Biochemist: What is the target, and where does the binder sit?

Structural biologist: It is S-adenosylmethionine decarboxylase from Hyphomicrobiaceae, an enzyme of polyamine synthesis. The site is mostly loops, rich in proline and acidic residues, with adjoining helices. All structures and binding effects here are computed estimates, untested by experiment.

Biochemist: The target sequence is: MIQHHHFIGRFEVTAPPLEGEKPYLEKWMRDLIEGQGMKVLSGPHVAFVDTPGNRGLTGVAIIETSHVAVHIWDEASPALVQLDFYTCGSLDKEAILAAVKPWGVAKAKFLVLDRERDVVELAAA

The starting design, a 90-residue minibinder, is: GKSREERIASALEEMARAEAEMKKSGSQEEYQERLAELHAILDSGAVSSEEAYEALLAEIIEVRIPYGKLLRPKYRYERARRELLEALAQ

Modelled complex:
């Protein structure tokens, strides 16, 4: 069954991956994508943004007909995390939340959208 | 708003505060080396139980917390230094 589901999440975390942990974030993204039953087609591509005021790790991956992106701003504590997971397969939002949990989630907000025929909210919290 | 002289004084004061905080912290290179060691164990497949896996994740967190306490004043110093240079260029 082909779906068009988009998880959009905002987290505040106390122990994000930090400068120097690009290989960790690459593996974290790969494990998350493959754990959802998807294949990585390109990437994950991870970089550390070294711009004063905007420092943090950023990752993006092309998956089968979709994408995943994660952006971290770690100059503040708790750090801000933005996560986009768009899939044409099934989406397990609980697995996504579980993947972020080890980073010490202090706050979380998310939407899950159905984008097959329109833009419809399926879940929010 | 702040005068040029106030901007310069404020930037210098913040640089001094941030530098003092950095001196209380460890070495960025040592934290990065420790994290690389822990990540290599995580990636190796040698961790065979849920308990060992969770202990490894907890150890990574234990390194990240003091590492973040080093990085944040380092970033504040760099931001204040840039503000100083901008104010001096006025």
């Amino acid at each position: 069954m082909i779906q068009h589901h988009h998880f959009i999440g905002r987290f505040e975390v106390t122990a994000p991956p930090l400068e120097g942990e690009k290989p960790y974030l690459e593996k974290w993204m790969r494990d998350l994508i493959e754990g959802q039953g998807m294949k990585v087609l390109s990437g994950p591509h991870v970089a550390f943004v070294d711009t004063p005021g905007n420092r943090g790790l950023t990752g993006v991956a092309i998956i089968e007909t979709s994408h995943v992106a994660v952006h971290i701003w770690d100059e503040a504590s708790p750090a801000l995390v933005q996560l986009d997971f768009y899939t044409c397969g099934s989406l397990d939002k609980e697995a996504i939340l579980a993947a972020v949990k080890p980073w010490g989630v202090a706050k979380a907000k998310f939407l899950v959208l159905d984008r097959e025929r329109d833009v419809v909210e399926l879940a929010a919290a | 708003g702040k005068s040029r002289e106030e901007r310069i004084a404020s930037a210098l004061e913040e640089m001094a505060r941030a530098e003092a905080e950095m001196k209380k912290s460890g070495s960025q290179e040592e934290y990065q080396e420790r994290l690389a060691e822990l990540h290599a164990i995580l990636d190796s497949g040698a961790v065979s139980s849920e308990e060992a896996y969770e202990a490894l994740l907890a150890e990574i967190i234990e390194v990240r917390i003091p590492y973040g306490k080093l990085l944040r004043p380092k970033y504040r110093y760099e931001r204040a230094r840039r503000e100083l240079l901008e104010a001096l260029a006025q």

Binder Gln32 grazes target Glu19 and Gly20, and binder Gly68 grazes target Leu18. Is predicted binding better with Gln32 to Phe and Gly68 to Asp?

Structural biologist: No, far worse. No reliable complex emerges. A carboxylate beside the greasy leucine may be costly, as may a bulky ring against the loop.

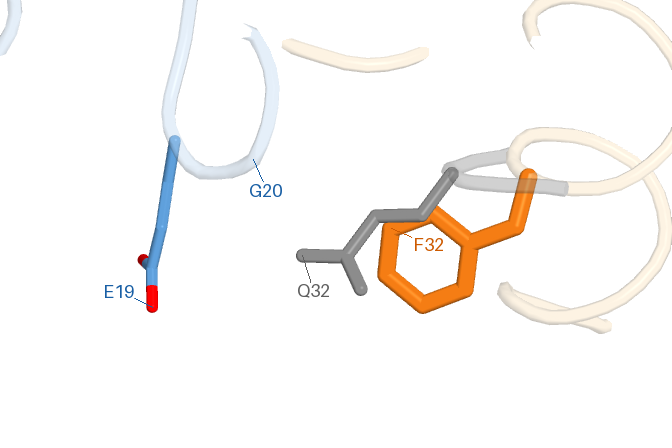
Gln32 to Phe overlaid on the earlier pose near target Glu19 and Gly20, with the old side chain gray, the new one orange and target residues blue. Only one of the repeated predictions is pictured each time, with dashes for its possible hydrogen bonds; the text counts only contacts that most of the models share.

Biochemist: Binder Asp43 rests against target Lys27, and binder Arg72 against target Glu75, Ala76 and Ser77. What would you estimate for Asp43 to Ala with Arg72 to His?

Structural biologist: They likely impair binding severely, and the placement becomes uncertain. Each removes a charge that complements its target neighbor, which may explain it.

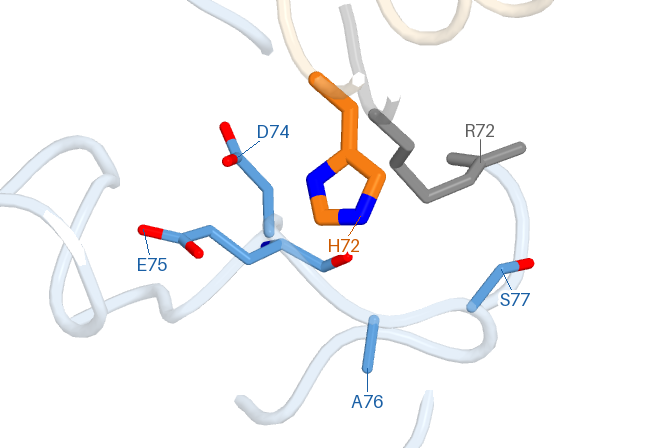
Arg72 to His overlaid on the earlier pose, with target Asp74, Glu75, Ala76 and Ser77.

Biochemist: Binder Ile61 touches target Ala15 and Pro102. Binder Tyr75 hydrogen-bonds to target Glu19 and contacts Phe48, Arg55 and Glu75, while binder Glu78 pairs with that Arg55. True or false: Ile61 to Phe, Tyr75 to Met and Glu78 to Arg boost predicted affinity.

Structural biologist: False; it drops sharply, with no dependable pose. Plausibly, methionine forfeits the hydroxyl's bond and the new arginine repels target Arg55.

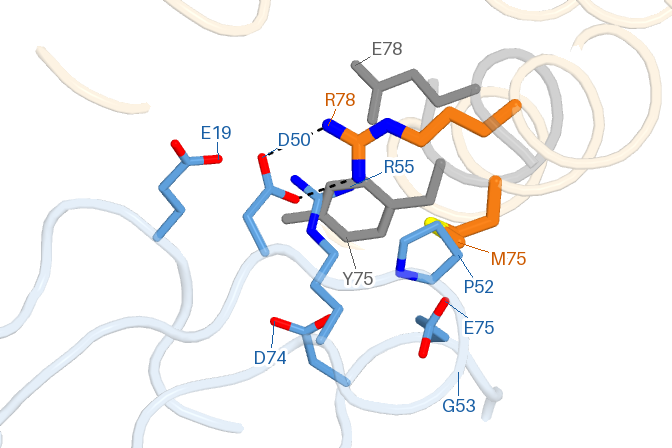
Tyr75 to Met and Glu78 to Arg, with target residues including Glu19, Arg55 and Glu75.

Biochemist: Which way does modeled affinity move with Leu57 to Gln, Ile61 to Arg and Glu83 to Asp? Leu57 shares target Pro102 with Ile61, and Glu83 has no steady partner.

Structural biologist: Upward, making this the current lead. Binder Gln57 and Arg61 retain the packing, and Arg61 adds a hydrogen bond to the target's Pro102 backbone. Arginine may suit this spot because its stem packs while its tip reaches a carbonyl, though no mutation is isolated. Binder Asp43 also gains a salt bridge to target Lys27, while binder Arg79 loses one to target Glu75.

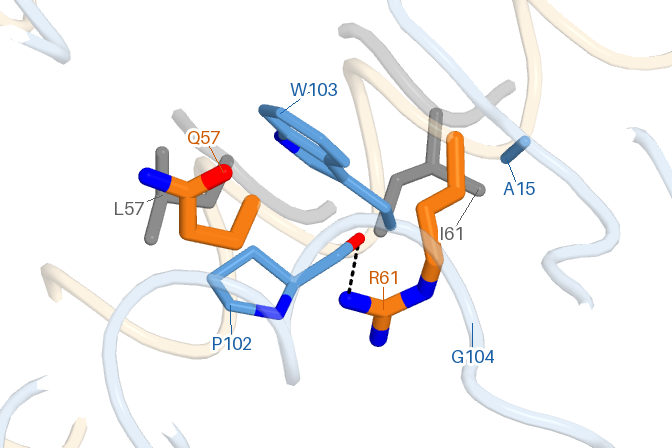
Ile61 to Arg and Leu57 to Gln, with target Ala15, Pro102, Trp103 and Gly104.

Biochemist: Binder His39 and Arg64 both engage target Glu21 and Tyr24, and Arg64 also lies along target Ala15 to Pro17, bonding to the backbone. Is binding predicted to improve with His39 to Phe, Arg64 to Gln and, opposite target Lys27, Asp43 to Trp?

Structural biologist: No, it is much worse, without a credible docking. Removing the side chains behind two salt bridges and histidine's hydrogen bond probably dismantles a polar network.

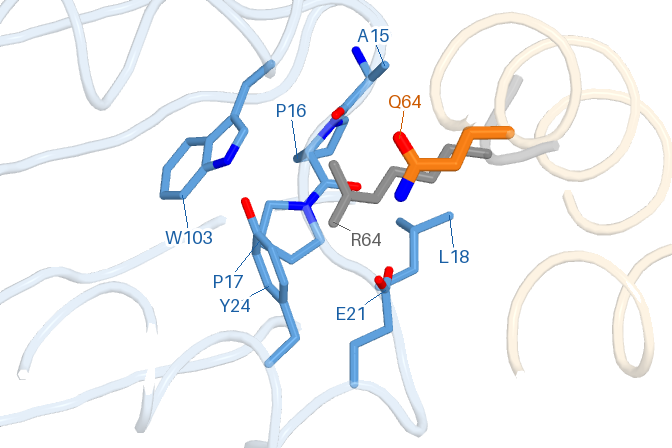
Arg64 to Gln overlaid on the earlier pose, with target residues including Ala15, Pro16, Glu21 and Tyr24.

Biochemist: Binder Gln32 now bonds to the backbone of target Glu19, and binder Tyr75 also bonds to that residue. What is your estimate for Gln32 to Tyr with Tyr75 to Asp?

Structural biologist: Likely a large impairment; the binder finds no convincing position. Aspartate would replace a packing ring with negative charge near target Glu19 and Glu75, a plausible source of repulsion.

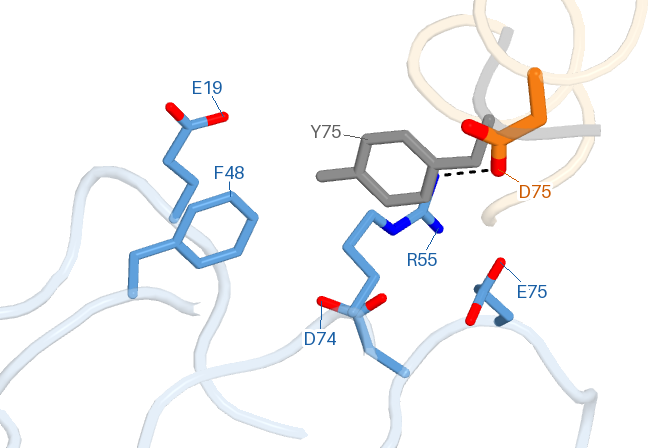
Tyr75 to Asp, with target Glu19, Phe48, Arg55, Asp74 and Glu75.

Biochemist: Binder Gly26, in a loop, has no stable contact, and binder Leu42 just brushes target Tyr24. True or false: Gly26 to Lys with Leu42 to Asp raises predicted affinity.

Structural biologist: True, it goes up, and this becomes the current lead. Neither new residue holds the target, so the effect may be indirect. Binder Arg64 gains a bond to the target's Pro16 backbone and binder Tyr75 packs against target Phe48, although binder Glu78 nears the like-charged target Asp50.

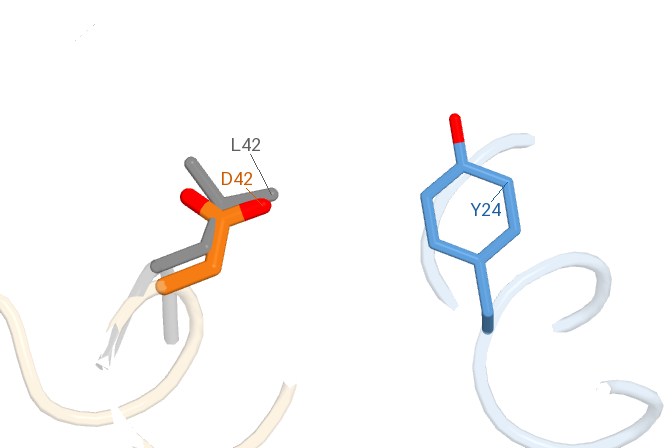
Leu42 to Asp, with target Tyr24.

Biochemist: Where does computed affinity go with Glu29 to Ala and Ile65 to Glu? Glu29 has no steady contact, and Ile65 skims target Thr14 and Ala15.

Structural biologist: Downward. Binder Glu65 skims the same residues, but binder Arg64 loses its bond to target Pro16. The new acid might distract its arginine neighbor.

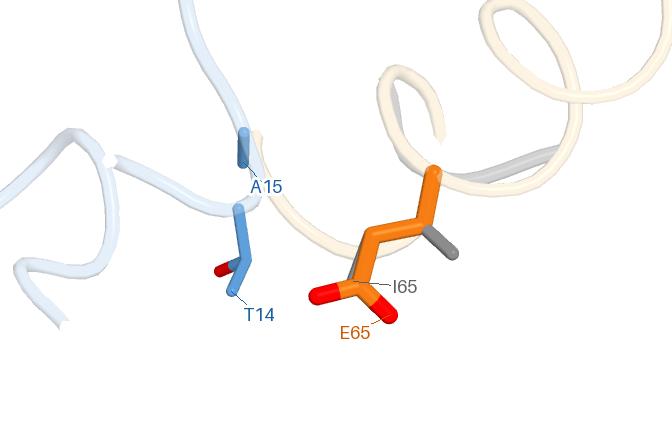
Ile65 to Glu, with target Thr14 and Ala15.

Biochemist: Binder Leu35 touches target Glu21, and binder Arg79 target Pro52. Binder Tyr67 covers target Leu18 and bonds to the Glu19 backbone. Do Leu35 to Arg, Tyr67 to Leu and Arg79 to Lys give better predicted binding?

Structural biologist: No, far worse. Binder Arg35 gains a salt bridge to target Glu21 and a bond to the Glu19 backbone, and binder Lys79 touches target Pro52 and Gly53. But binder Leu67 and Gln32 lose their bonds to that backbone, and binder Asp43 leaves target Lys27. The gains apparently cannot repay the losses.

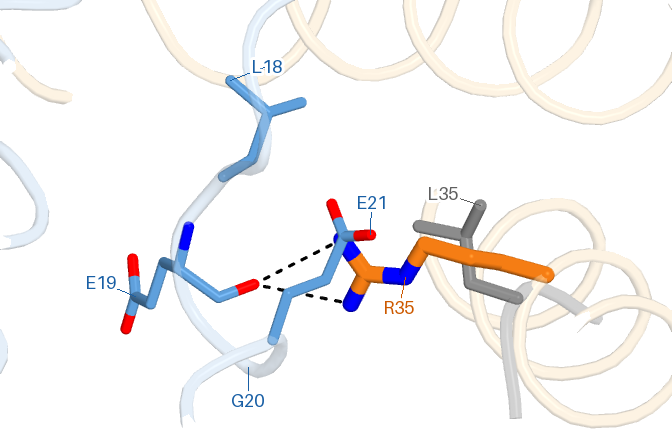
Leu35 to Arg, with target Leu18, Glu19, Gly20 and Glu21.

Biochemist: Estimate the effect of His39 to Trp, Ile65 to Phe and Leu71 to Trp. His39 bonds to target Glu21, Ile65 skims target Thr14 and Ala15, and Leu71 meets target Leu18.

Structural biologist: They likely impair binding greatly, leaving no trustworthy pose. Three larger rings may overcrowd the interface.

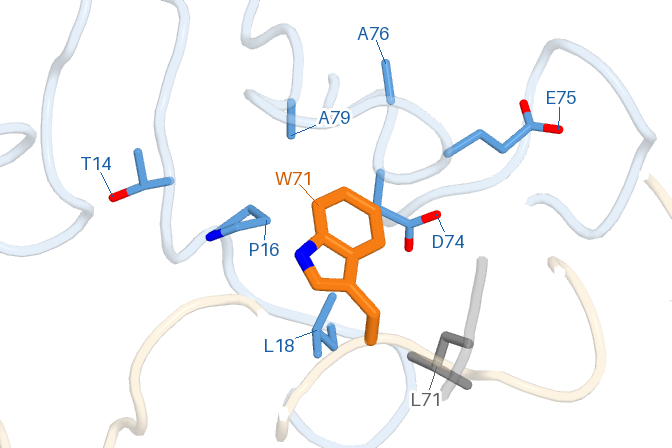
Leu71 to Trp, with target residues including Pro16, Leu18 and Asp74.

Biochemist: With binder Tyr67 on target Leu18 and Glu19, and binder Arg82 on target Pro52, true or false: Tyr67 to Glu plus Arg82 to Gln boosts modeled affinity.

Structural biologist: False; it falls steeply, and the docking is unresolved. Glutamate probably covers the leucine poorly and repels target Glu19.

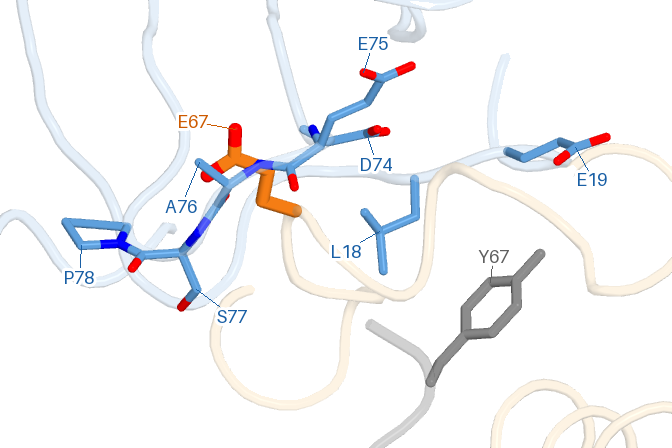
Tyr67 to Glu overlaid on the earlier pose, with target residues including Leu18 and Glu19.

Biochemist: Neither binder Ser48 nor Leu85 steadily touches the target. Which way does predicted affinity move with Ser48 to Thr and Leu85 to Glu?

Structural biologist: It stays about level, so the current lead stands. Both remain off the interface, which probably explains the tolerance.

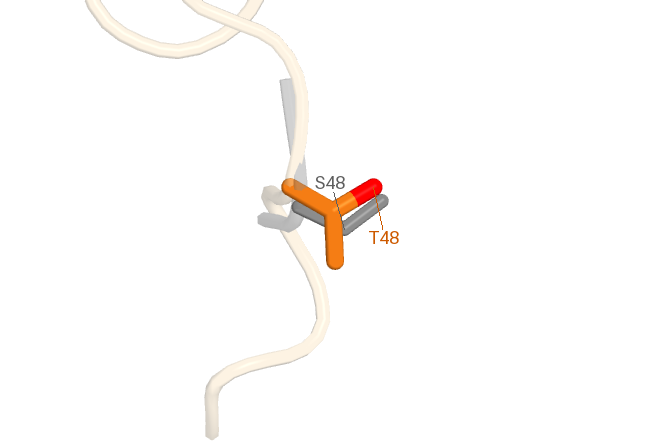
Ser48 to Thr, with no target residue near enough to draw.

Biochemist: Is predicted binding better with Glu50 to Pro and Ile65 to Glu? Binder Glu50 lacks a steady partner, and Ile65 lies lightly on target Thr14 and Ala15.

Structural biologist: No, worse. Binder Arg64 again loses its bond to target Pro16, binder Lys74 its salt bridge to target Glu19, and binder Tyr75 its contact with target Phe48. Glu65 appears in both variants, making it the suspect, though proline could also disturb its helix.

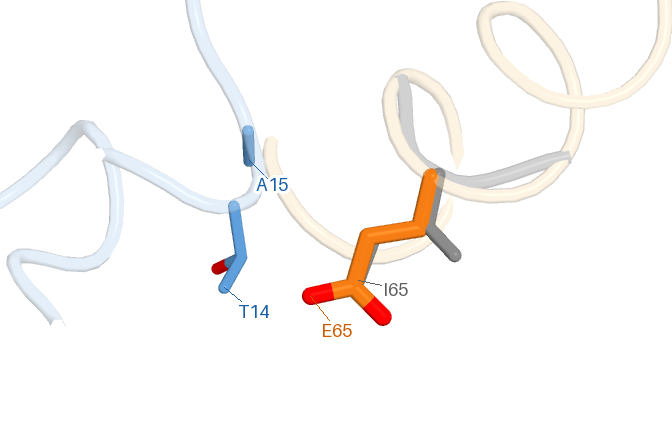
Ile65 to Glu, beside target Thr14 and Ala15.

Biochemist: Binder Arg79 and Arg82 both lean on target Pro52. What do you expect from Arg79 to Ser with Arg82 to Asp?

Structural biologist: Likely a large impairment. The binder docks differently, and neither new residue keeps a contact. Short side chains presumably cannot reach, and losing positive charge may hurt against this acidic surface.

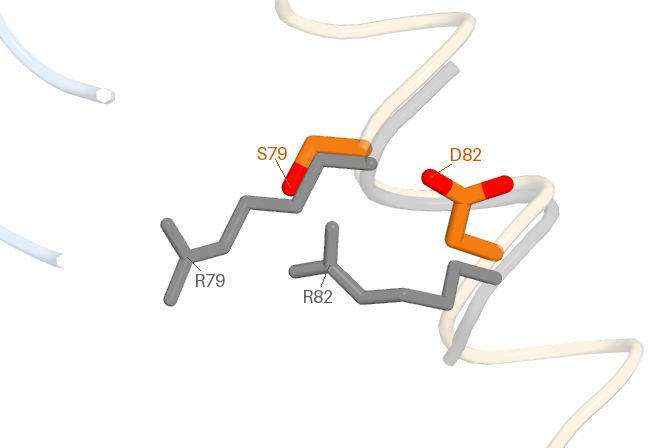
Arg79 to Ser and Arg82 to Asp, with the old binder overlaid on the new pose and no target residue near enough to draw.

Biochemist: True or false: Leu71 to Ala, opposite target Leu18, and Arg82 to Ile, opposite target Pro52, increase predicted affinity.

Structural biologist: False; it goes far down. Binder Ala71 touches target Arg55 instead, and binder Ile82 has no steady partner. Despite some new contacts elsewhere, binder Arg64 loses its packing on target Tyr24 and its bond to Pro16. Alanine may be too small to cover the target's leucine.

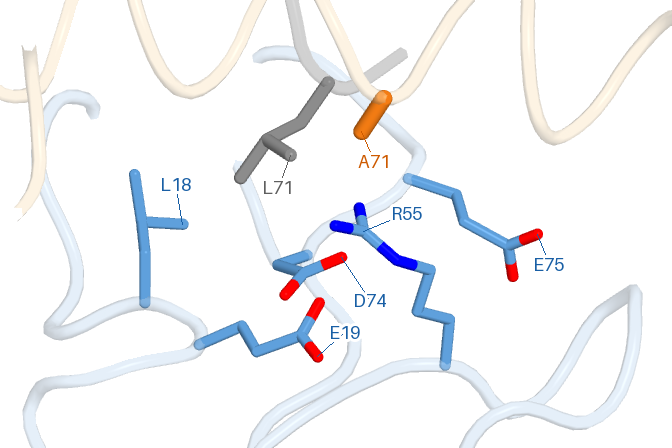
Leu71 to Ala, with target residues including Leu18 and Arg55.

Biochemist: Binder Pro73, in the third helix, and the terminal Gln90 make no lasting target contact. Where does modeled affinity go with Pro73 to Ala and Gln90 to Glu?

Structural biologist: Upward, and this is now the current lead. Neither new residue engages the target. Binder Gln32 gains packing on target Gly20, but binder Arg64 loses its bond to target Pro16, and binder Lys74 and Tyr75 their bonds to target Glu19. The contacts don't explain the gain; replacing proline may steady the helix.

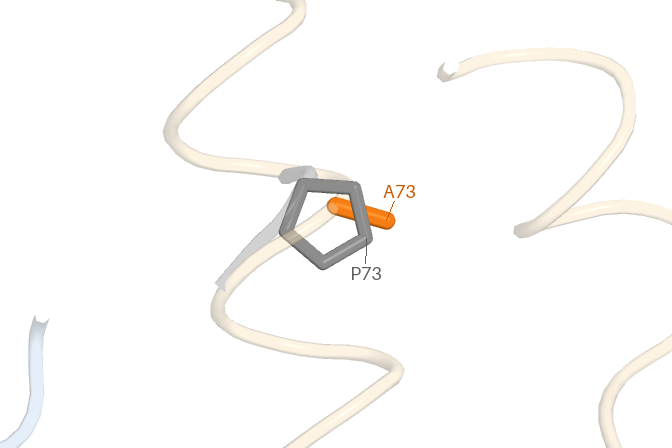
Pro73 to Ala, with no target residue near enough to draw.

Biochemist: Binder Leu71 still meets target Leu18, while binder Arg82 now only grazes target Pro52. Is binding predicted to be better with Leu71 to Phe and Arg82 to Gln?

Structural biologist: No, much worse. The pose changes, putting binder Phe71 against target Ala15, Pro102 and Gly104, with binder Gln82 unpartnered. Leucine may be the size that fits, though every variant here also changes another position.

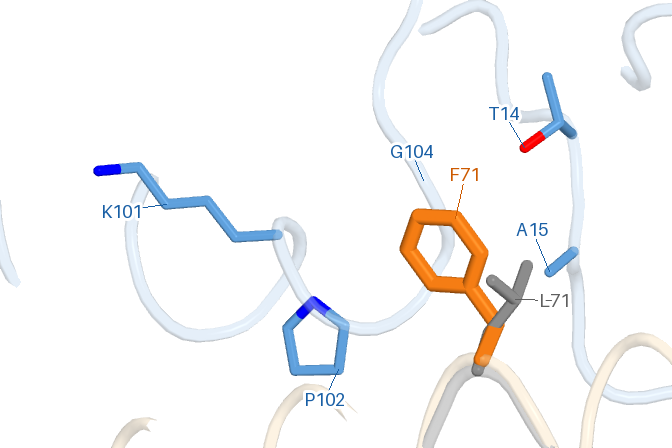
Leu71 to Phe, with the old binder overlaid on the new pose and target residues including Ala15, Pro102 and Gly104.

Biochemist: Binder Arg61 holds target Ala15 and Pro102, and binder Arg72 touches target Glu75 and Ala76. What is your estimate for Arg61 to His with Arg72 to Gln?

Structural biologist: They likely impair binding. Binder His61 bonds to target Thr14, and binder Gln72 to the backbone of target Asp74 and Ala76. However, binder positions 57 and 61 both release target Pro102, and binder Arg64 loses its bond to target Ala15. Arginine's reach and charge may matter more than the new bonds.

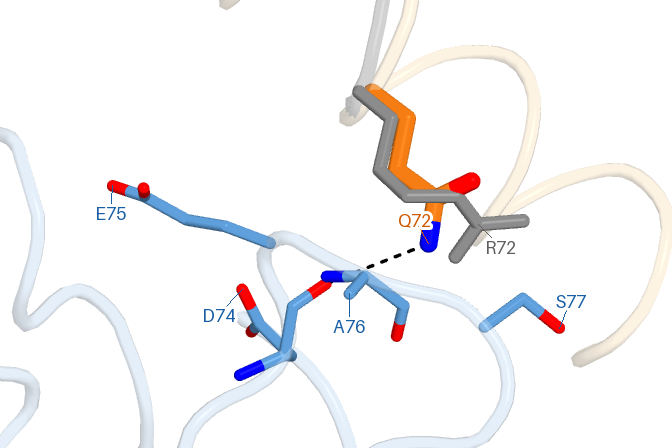
Arg72 to Gln, with target Asp74, Glu75, Ala76 and Ser77.

Biochemist: Binder Gln32 bonds to target Glu19, binder Leu35 touches target Glu21, and binder Glu78 pairs with target Arg55. True or false: Gln32 to Tyr, Leu35 to Asp and Glu78 to Asp boost predicted affinity.

Structural biologist: False; it drops a long way. In a different pose, binder Tyr32 touches target Thr14, binder Asp35 bonds to target Ser77, and binder Asp78 has no steady contact. Repulsion between Asp35 and target Glu21 could disfavor the original arrangement.

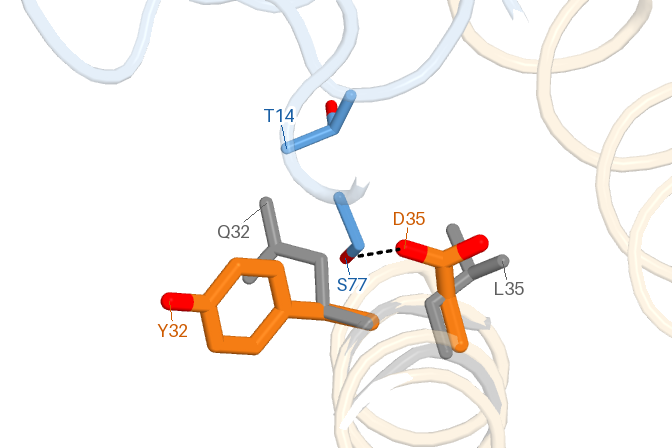
Gln32 to Tyr and Leu35 to Asp, with the old binder overlaid on the new pose, and target Thr14 and Ser77.

Biochemist: Which design is best overall?

Structural biologist: The one carrying Gly26 to Lys, Leu42 to Asp, Leu57 to Gln, Ile61 to Arg, Pro73 to Ala, Glu83 to Asp and Gln90 to Glu. It is predicted to bind far better than the start, with a confidently modeled interface.

Its sequence is: GKSREERIASALEEMARAEAEMKKSKSQEEYQERLAELHAIDDSGAVSSEEAYEALQAEIREVRIPYGKLLRAKYRYERARRDLLEALAE

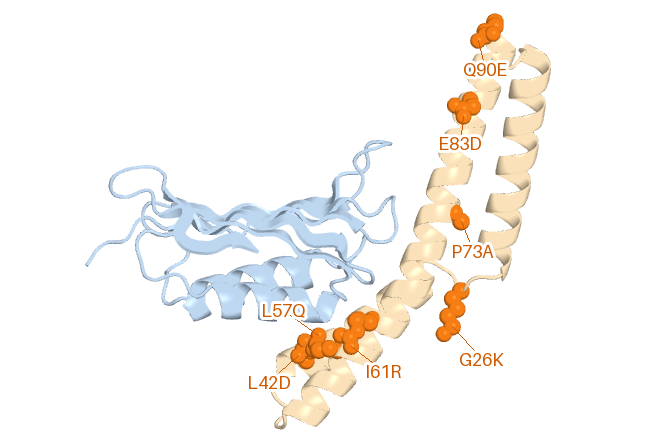
The final complex, with the target pale blue, the binder pale orange and side chains that differ from the start as orange spheres.

Biochemist: So what does this target want from a binder?

Structural biologist: The predictions favor polar and positive partners for its acidic loops. Binder Arg64 spans target Ala15 to Leu18 and, with binder His39, engages target Glu21 and Tyr24. Binder Gln28, Gln32 and Tyr67 hydrogen-bond to target Glu19. Hydrophobic packing comes from binder Tyr67 and Leu71 on target Leu18, and binder Leu35 against target Glu21.

Around that center, they favor long polar side chains, binder Gln57 and Arg61, at target Pro102; binder Arg72, Tyr75 and Arg79 around target Glu75; and acids at binder 43 and 78 facing target Lys27 and Arg55. An unbroken third helix may help too.

They disfavor acids at binder 35, 65, 67, 68 and 75, larger rings at 32, 39 and 71, and shortening the interface arginines. Since the mutations always come in groups, each single-position preference remains an inference.